# Designing a minibinder against UPF0102 protein COW57_00885

The target is UPF0102 protein COW57_00885 from Candidatus Roizmanbacteria.

Target sequence: MSLQSVGHRGEQLAQHYLTSLGFSIKECNYRTKLGEMDIIALKGGKLYFCEVKTRIGDLHGKPYEAVTYRKLQHIRRVAQAYLLQNSIKNSKLSLQVISIELLPSVGVKKIKMYEVI

Starting binder sequence: MLKLTDEVKEAVREEVKKRGKGSNVTMNGIPDGDILSVLVRIPRKEGAESTEFMVFEVIEDKDGNLEVALAFNFPIPNEELDAAEAQ

A model of the two together, with the target as the first chain:
């Protein structure tokens, strides 16, 4: 499985993981001039802006890396662009990282969602 | 564009049944181009700590026949699933 194939697989898995937890998927691979967002999902009237991190075979795997202030500001701008483009007002927001660890052969070792803000 | 019609549900249910998971399952469809990914929640087994989810990929061939394949499965701990449902 190539690295590009792993990333696509991880994004598919993240969508199903979110759906299994009751989220409604609104967008995948949302692109703006300010950047991209892997998944935008809705649950309980709240929008979740999700980045997906996928890796293979890390027996001493770390949780997601800390999000820098600059990265957080970038993500917020992408989220605001989405709200403006879709005329959404008065929505609560959350930024999430979905961490996926895959086995070298096949299968899911671990999948977990972490709130950044 | 494939949708989660009764025909698609029955095709997926047959694949779940072939794998010994029964047929009393819930399904959600997630489109991905010409493929419909179908998330199947397998009913919790008494005493189990996790709930099994299966993902099938469904395509329609040029003759209009449905092809269904298992793409992957994953467990979610019941504690996590219960917490998510309580929100």
């Amino acid at each position: 499985m190539s690295l590009q194939s792993v990333g696509h697989r991880g994004e598919q898995l993240a969508q199903h993981y979110l759906t299994s937890l009751g989220f409604s998927i609104k967008e995948c691979n949302y692109r703006t001039k300010l950047g991209e967002m892997d998944i935008i999902a809705l649950k309980g009237g709240k929008l979740y802006f999700c980045e997906v991190k996928t890796r293979i075979g890390d027996l001493h795997g770390k949780p997601y890396e800390a999000v820098t202030y600059r990265k957080l500001q970038h993500i917020r701008r992408v989220a605001q662009a989405y709200l403006l483009q879709n005329s959404i007002k008065n929505s609560k927001l959350s930024l999430q990282v979905i961490s996926i660890e895959l086995l070298p052969s096949v299968g899911v070792k671990k999948i977990k969602m972490y709130e950044v803000i | 564009m494939l949708k989660l019609t009764d025909e698609v549900k029955e095709a997926v249910r047959e694949e779940v049944k072939k794998r010994g998971k029964g047929s009393n399952v819930t399904m959600n469809g997630i489109p991905d181009g010409d493929i419909l990914s179908v998330l199947v929640r397998i009913p919790r087994k008494e005493g189990a700590e996790s709930t099994e989810f299966m993902v099938f990929e469904v395509i329609e061939d040029k003759d209009g026949n449905l092809e269904v394949a298992l793409a992957f499965n994953f467990p979610i701990p019941n504690e996590e699933l219960d917490a998510a449902e309580a929100q």

All structures and binding outcomes here are computational predictions, not measurements.

## The binder's sheet and the target helix

The first trial introduces F53Q and I76Q into the starting design, which serves as the parent until a variant surpasses it. Binder Phe53, in strand 3, rests on target Ser20, while Ile76, in strand 4, lies against target Tyr17 and Leu21. The mutations are predicted to compromise affinity severely. No reliable bound arrangement emerges, plausibly because polar amides are poor substitutes for the nonpolar surfaces covering this end of the target helix.

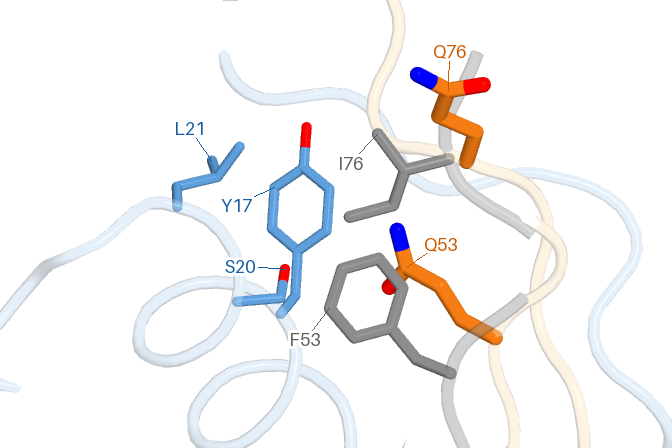
Binder mutations I76Q and F53Q, with old side chains in gray, new ones in orange, and target Tyr17, Ser20 and Leu21 in blue. These views use one predicted model apiece and draw its polar contacts as dashes; some don't hold up in repeat predictions, and the text doesn't count them.

Trial 2 pairs I76F with E80F, which replaces a glutamate in binder helix 2 that hydrogen-bonds to target Tyr17. The likely effect is that binding gets much weaker. The variant cannot be placed on the target with any certainty. Both new residues are hydrophobic, so that property alone seems insufficient: the rings may crowd the site, and phenylalanine cannot supply the glutamate's hydrogen bond.

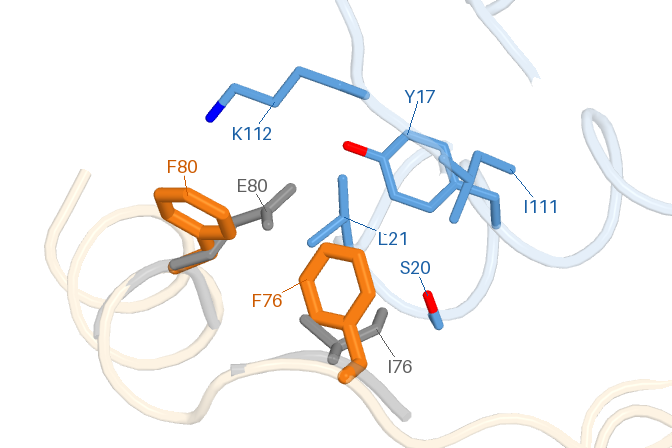
I76F and E80F, overlaid on the parent's pose, with target Tyr17, Ser20, Leu21, Ile111 and Lys112.

Trial 3 combines S37T and F72K. Binder Ser37, in strand 2, only grazes target His16, whereas Phe72, in strand 4, sits against target Arg9, Gln12 and Leu13. Adding these mutations should make binding far weaker. The complex is left poorly defined. A reasonable suspect is the lysine, which would bring positive charge to a leucine and an arginine, although its effect is not isolated.

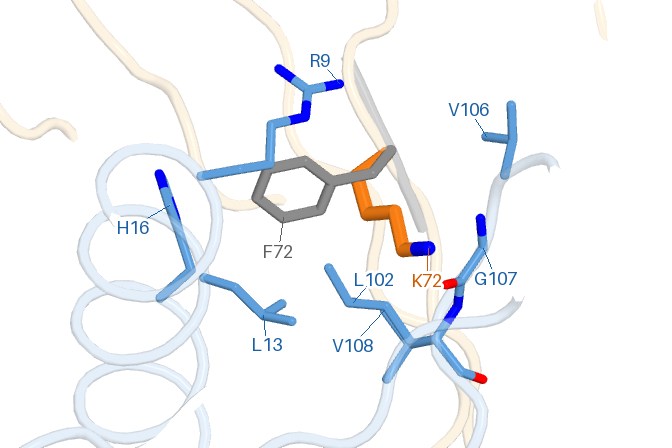
F72K, overlaid on the parent's pose, with target Arg9, Leu13, His16, Leu102 and Val108 among the surrounding residues.

Trial 4 makes E57L, at a strand 3 position marginally in contact with target Arg9 and Gln12, and I76R, over target Tyr17 and Leu21. The pair sharply compromises predicted affinity. There is no dependable structure to inspect, but a long, charged arginine is probably ill suited to the nonpolar patch that isoleucine covers.

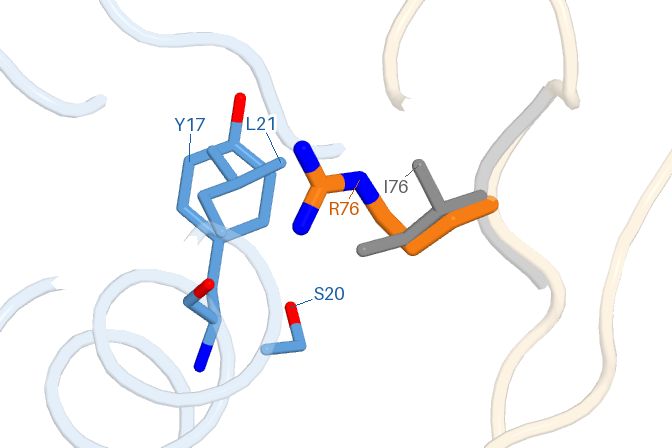
I76R, overlaid on the parent's pose, with target Tyr17, Ser20 and Leu21.

In trial 5, V55H replaces a strand 3 valine that meets target His16, and Q87F alters the binder's last residue, which brushes target Lys43 and Tyr48. The expected effect is much weaker binding. The binder finds no well-defined position, perhaps because a larger, more polar imidazole does not fit between the sheet and the target histidine.

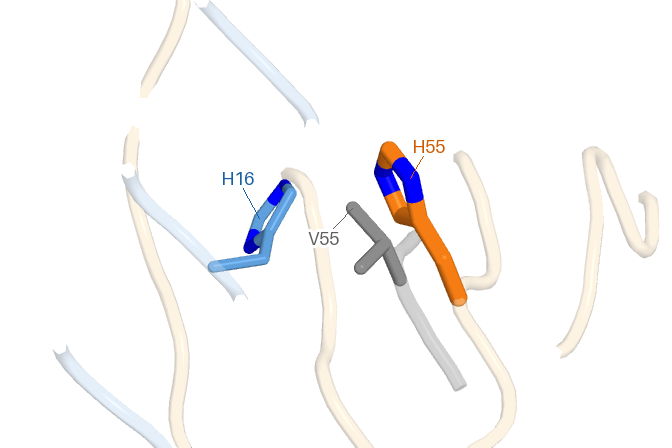
V55H beside target His16.

Trial 6 changes the same valine with V55Y and adds E85D in helix 2, where the glutamate lies just within reach of target Lys43. These mutations should make binding far weaker. Again the bound geometry is uncertain. Together with the histidine variant, this suggests that binder position 55 has little room for a ring, though neither substitution is tested alone.

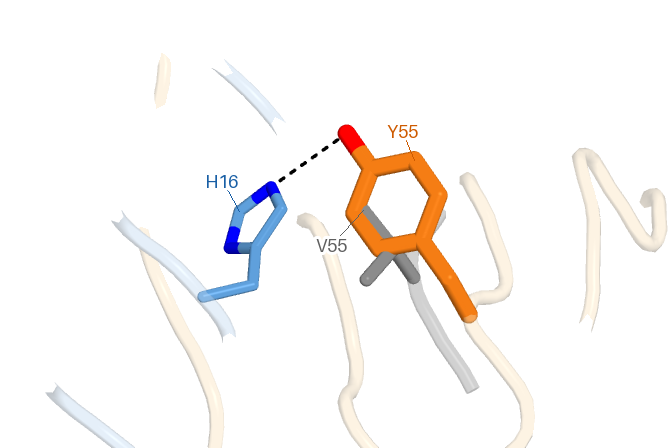
V55Y beside target His16.

Trial 7 introduces L39H and A71W. Binder Leu39, in strand 2, spans target His16, Thr19 and Ser20, while Ala71, in strand 4, has only slight contact with target Arg9. The mutations are predicted to compromise affinity, and they yield no trustworthy complex. Histidine may match the helix surface less well than leucine does, or the tryptophan may be too bulky. The starting design remains the parent.

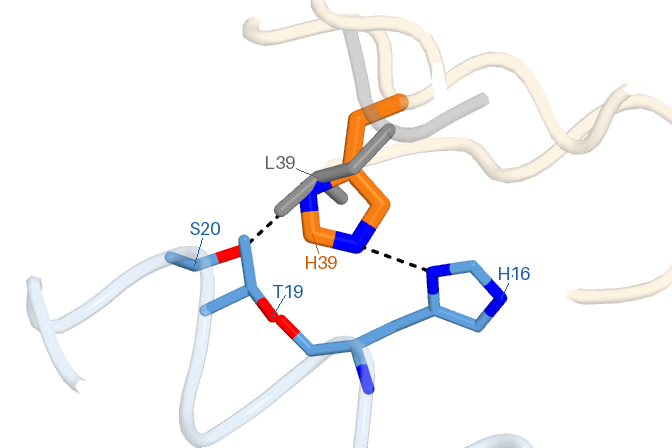
L39H with target His16, Thr19 and Ser20.

## Strand 4, the target loop and the flanking contacts

Trial 8 combines N28H, in strand 1 against target Thr19, with N73I, where the strand 4 asparagine skims target Val108. The likely effect is that binding gets much stronger, and this variant becomes the parent. Binder His28 keeps the contact with target Thr19. Ile73 now lies against target Val106, and their backbones hydrogen-bond. Binder Leu70 also meets that valine and Asp32 gains hydrogen bonds to target Gln4 and His8, although binder Phe74 leaves target His16. Isoleucine favors an extended backbone, so it may help strand 4 pair with the target loop while adding nonpolar contact. A contribution from N28H cannot be excluded.

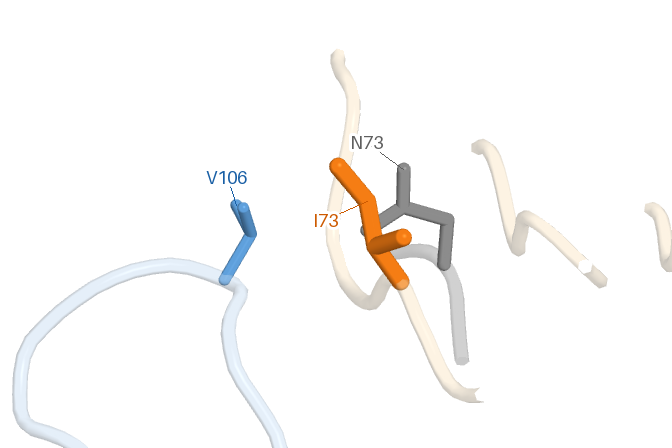
N73I beside target Val106.

Trial 9 applies F72I and A84W. In the new parent, Phe72 nestles among target Arg9, Leu13, Leu102 and Val108. Ala84, in binder helix 2, touches target Leu21 and makes a backbone hydrogen bond to target Lys43. Adding the pair should make binding weaker. Trp84 retains the alanine's interactions and extends to target Phe23, Tyr48 and Met113, but Ile72 reaches only target Leu13 and Val108. Elsewhere, binder Phe74 regains target His16, while binder Ile30, Asp32 and Ser37 lose interactions with target Gln15, Gln4 and His16, respectively. Extra contact at the rim apparently fails to offset these losses and a less completely filled pocket.

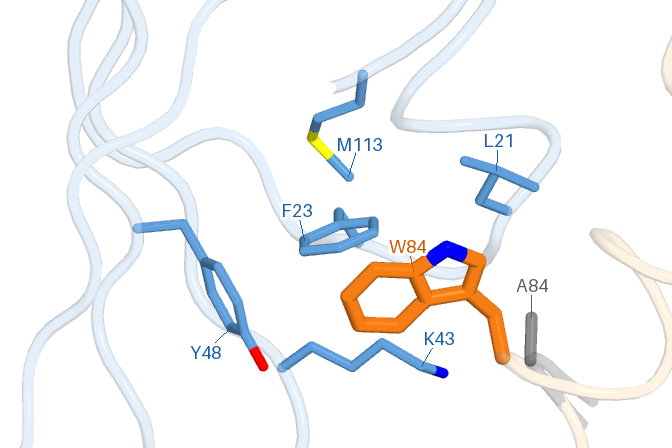
A84W with target Leu21, Phe23, Lys43, Tyr48 and Met113.

In trial 10, F53S removes the ring over target Ser20, and I73Y replaces the isoleucine beside target Val106. The mutations greatly compromise computed affinity. Binder Ser53 makes no lasting contact, and Tyr73 forms backbone hydrogen bonds with target Val106 and Val108 but lacks the isoleucine's packing. Binder Ile76 also comes away from target Tyr17 and Leu21. Backbone pairing thus seems unable to compensate for lost side-chain packing.

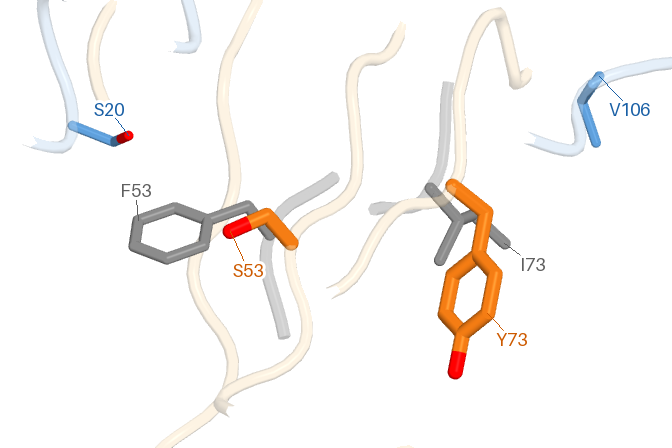
I73Y and F53S with target Val106 and Ser20.

Trial 11 revisits F53Q, over target Ser20, now with A71D at a position loosely adjoining target Arg9 and Val106. The predicted effect is far weaker binding. Both new residues nevertheless find partners: Gln53 hydrogen-bonds to target Ser20, and Asp71 forms a salt bridge with target Arg9. Binder Arg41 also bonds to the backbone of that serine. However, binder Leu39 loses target Thr19 and Ser20, and Ile76 loses target Tyr17. Polar groups must shed water to pair, so the new bonds may repay less than the lost packing costs.

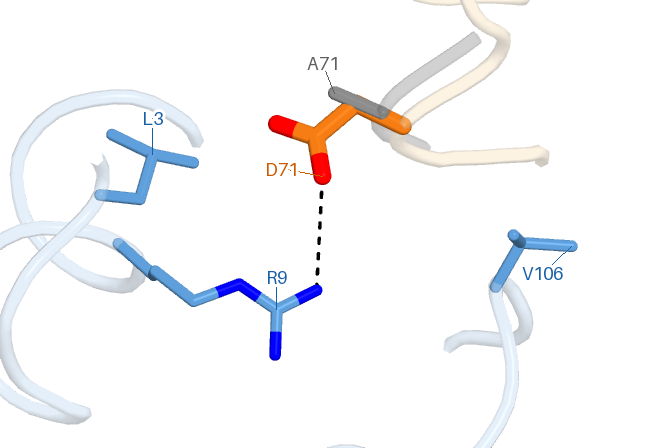
A71D with target Leu3, Arg9 and Val106.

Trial 12 makes L39M, opposite target His16, Thr19 and Ser20, and I42V, in a binder loop with no persistent target contact. These changes should leave binding about the same, and they are not carried forward. Met39 still covers target His16 and Ser20, though not Thr19. A flexible, nonpolar side chain of similar size appears to be an adequate substitute for leucine.

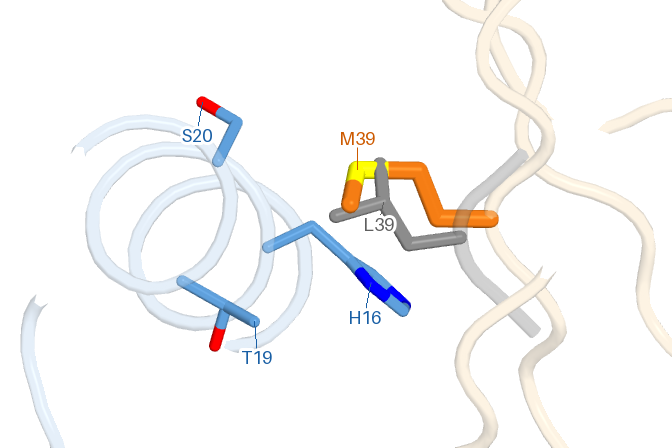
L39M with target His16, Thr19 and Ser20.

Trial 13 alters the two strand 4 residues that lean on target Val106, through L70I and I73V. The mutations essentially spare predicted affinity, and the parent is retained. Ile70 makes only glancing contact, while Val73 gives up packing but pairs its backbone with target Val106 and Val108. Valine shares isoleucine's β-branching and preference for strands, which may matter more here than exact size.

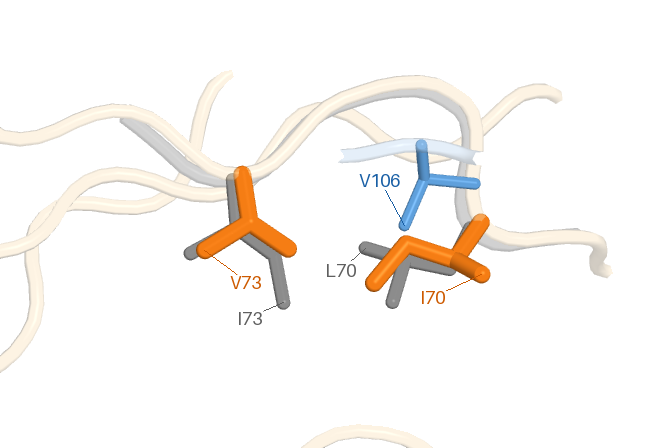
I73V and L70I beside target Val106.

## The helix face from target Gln12 to Leu21

Trial 14 introduces D32M and P75E. Binder Asp32, in strand 1, hydrogen-bonds to target Gln4, His8 and Gln12 and also rests against the last of these. Pro75, in binder strand 4, has no consistent partner on the target. The likely effect is that binding gets stronger, and both mutations pass into the parent. Met32 gives up the hydrogen bonds but stays against target Gln12, and Glu75 just reaches target Ile111. Binder Ser37 and Glu57 now hydrogen-bond to target Gln12, and binder Phe72 contacts it too. The benefit may come from this rearrangement around the glutamine, or from removing a proline, which generally fits poorly in strands.

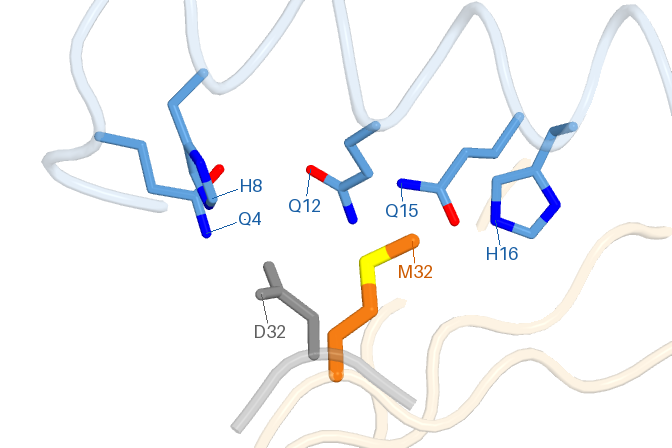
D32M with target Gln4, His8, Gln12, Gln15 and His16.

Trial 15 combines L39Y, facing target His16, Thr19 and Ser20, with L70M, beside target Val106. Adding them should make binding much weaker. No credible docking geometry results. Since methionine is tolerated at binder position 39, the rigid, larger tyrosine may simply exceed the space between sheet and helix.

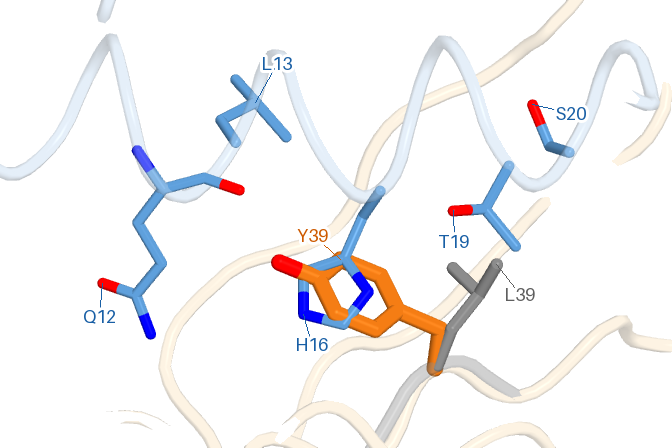
L39Y, overlaid on the parent's pose, with target Gln12, Leu13, His16, Thr19 and Ser20.

Trial 16 changes binder helix 2 with E80S and L81Y. In this parent, Glu80 hydrogen-bonds to target Tyr17, lies against target Leu21 and forms a salt bridge with target Lys112. Binder Leu81 only grazes target Ser20 and Leu21. The mutations severely compromise modelled affinity. Ser80 has no sustained contact, Tyr81 remains as peripheral as the leucine, and binder Ala71 loses a backbone hydrogen bond to target Arg9. Serine probably lacks both the reach and the charge that suit glutamate to this site.

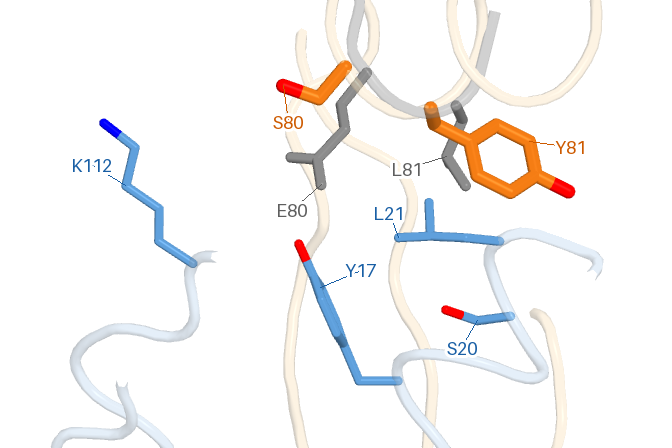
E80S and L81Y with target Tyr17, Ser20, Leu21 and Lys112.

In trial 17, E57S replaces the glutamate bonded to target Gln12, and F74V replaces a strand 4 ring set among target Leu13, Tyr17 and Val108. The expected effect is far weaker binding. The binder's placement becomes unreliable. Valine is presumably too small to bridge the target's helix and loop as phenylalanine does, and the shorter side chain at binder position 57 may add to the loss.

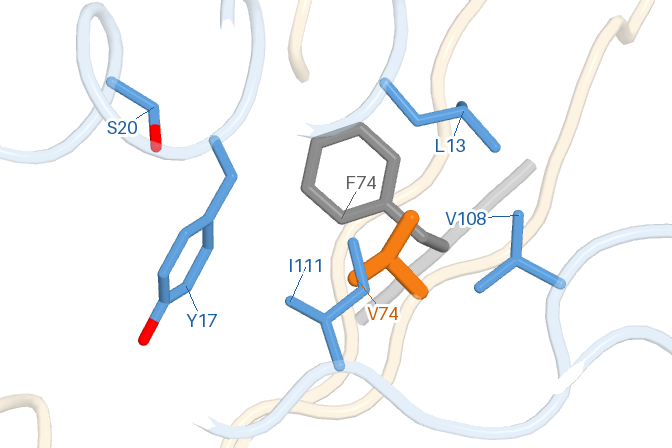
F74V with target Leu13, Tyr17, Ser20, Val108 and Ile111.

Trial 18 makes L39W and L70F, exchanging the leucines over target His16 and Val106, respectively, for aromatic residues. The pair should make binding much weaker. No convincing complex is obtained. Crowding at binder position 39 would fit the histidine and tyrosine results, although each ring there arrives with a second mutation.

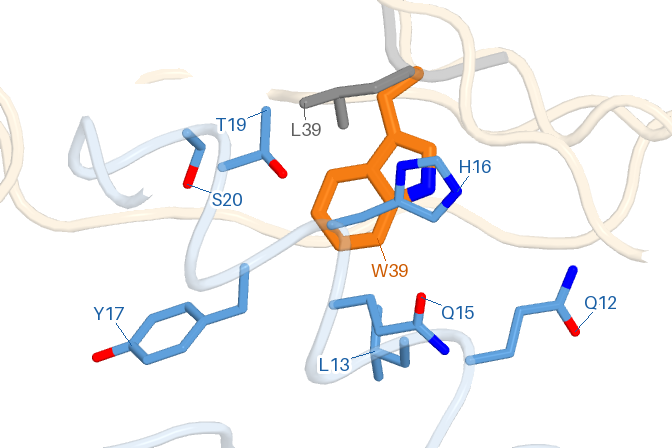
L39W, overlaid on the parent's pose, with target helix residues including His16, Thr19 and Ser20.

Trial 19 introduces P31N and E57D. Binder Pro31, in strand 1, does not regularly touch the target, while Glu57 hydrogen-bonds to target Gln12. The mutations are predicted to boost affinity, and both are kept. Asp57 preserves the hydrogen bond and Asn31 gains no stable partner, so the contacts do not explain the improvement. A shorter carboxylate side chain may be easier to hold in place, or the strand may benefit from losing its proline.

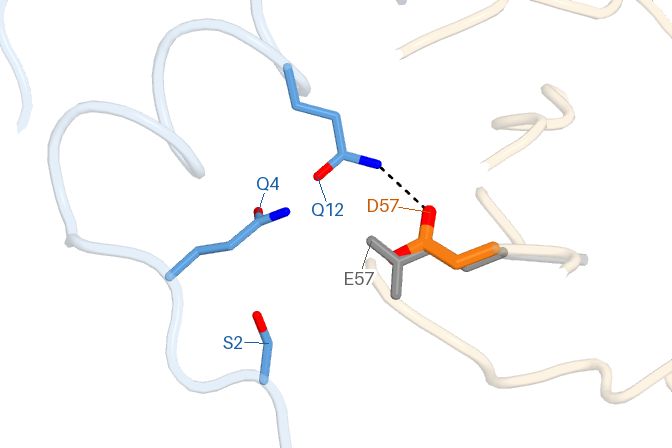
E57D with target Ser2, Gln4 and Gln12.

## The interface as a whole

The best design is that of trial 19, which carries N28H, P31N, D32M, E57D, N73I and P75E. It is predicted to bind far better than the starting design, through a confidently modelled interface.

Final binder sequence: MLKLTDEVKEAVREEVKKRGKGSNVTMHGINMGDILSVLVRIPRKEGAESTEFMVFDVIEDKDGNLEVALAFIFEIPNEELDAAEAQ

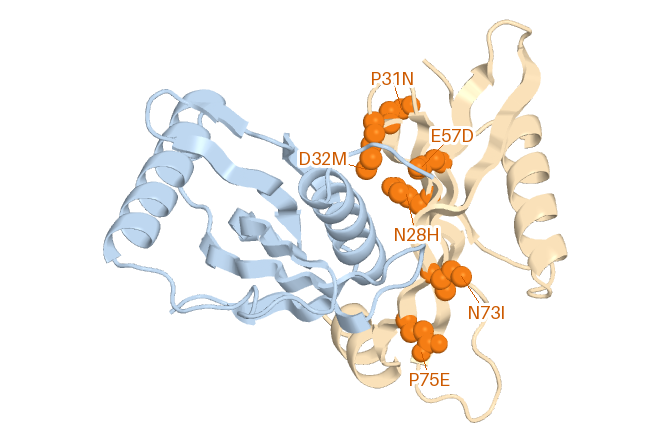
The final complex, with the target in pale blue, the binder in pale orange, and side chains that differ from the start as orange spheres.

The predictions favor a largely nonpolar sheet laid over the target helix from Arg9 to Leu21, although paired mutations make each residue's role an inference. Binder positions 72 and 74 suit phenylalanines that fill the space around target Leu13 and Val108. Further along, binder Phe53 covers target Ser20, and Ile76 covers target Tyr17 and Leu21. Opposite target His16, modest aliphatic side chains are preferred: leucine or methionine at binder position 39 and valine at 55.

At the edges, the predictions favor a β-branched residue at binder position 73, whose backbone pairs with target Val106 and Val108, and glutamate at 80, which reaches target Tyr17. Target Gln12 is well served by binder Met32 alongside hydrogen bonds from binder Ser37 and Asp57. The changes to avoid are rings at binder positions 39 and 55, polar residues at 53, polar or aromatic replacements at 76, and loss of the rings at 72 and 74 or the glutamate at 80. New salt bridges, hydrogen bonds or rim contacts are not predicted to help when the central packing is lost in exchange.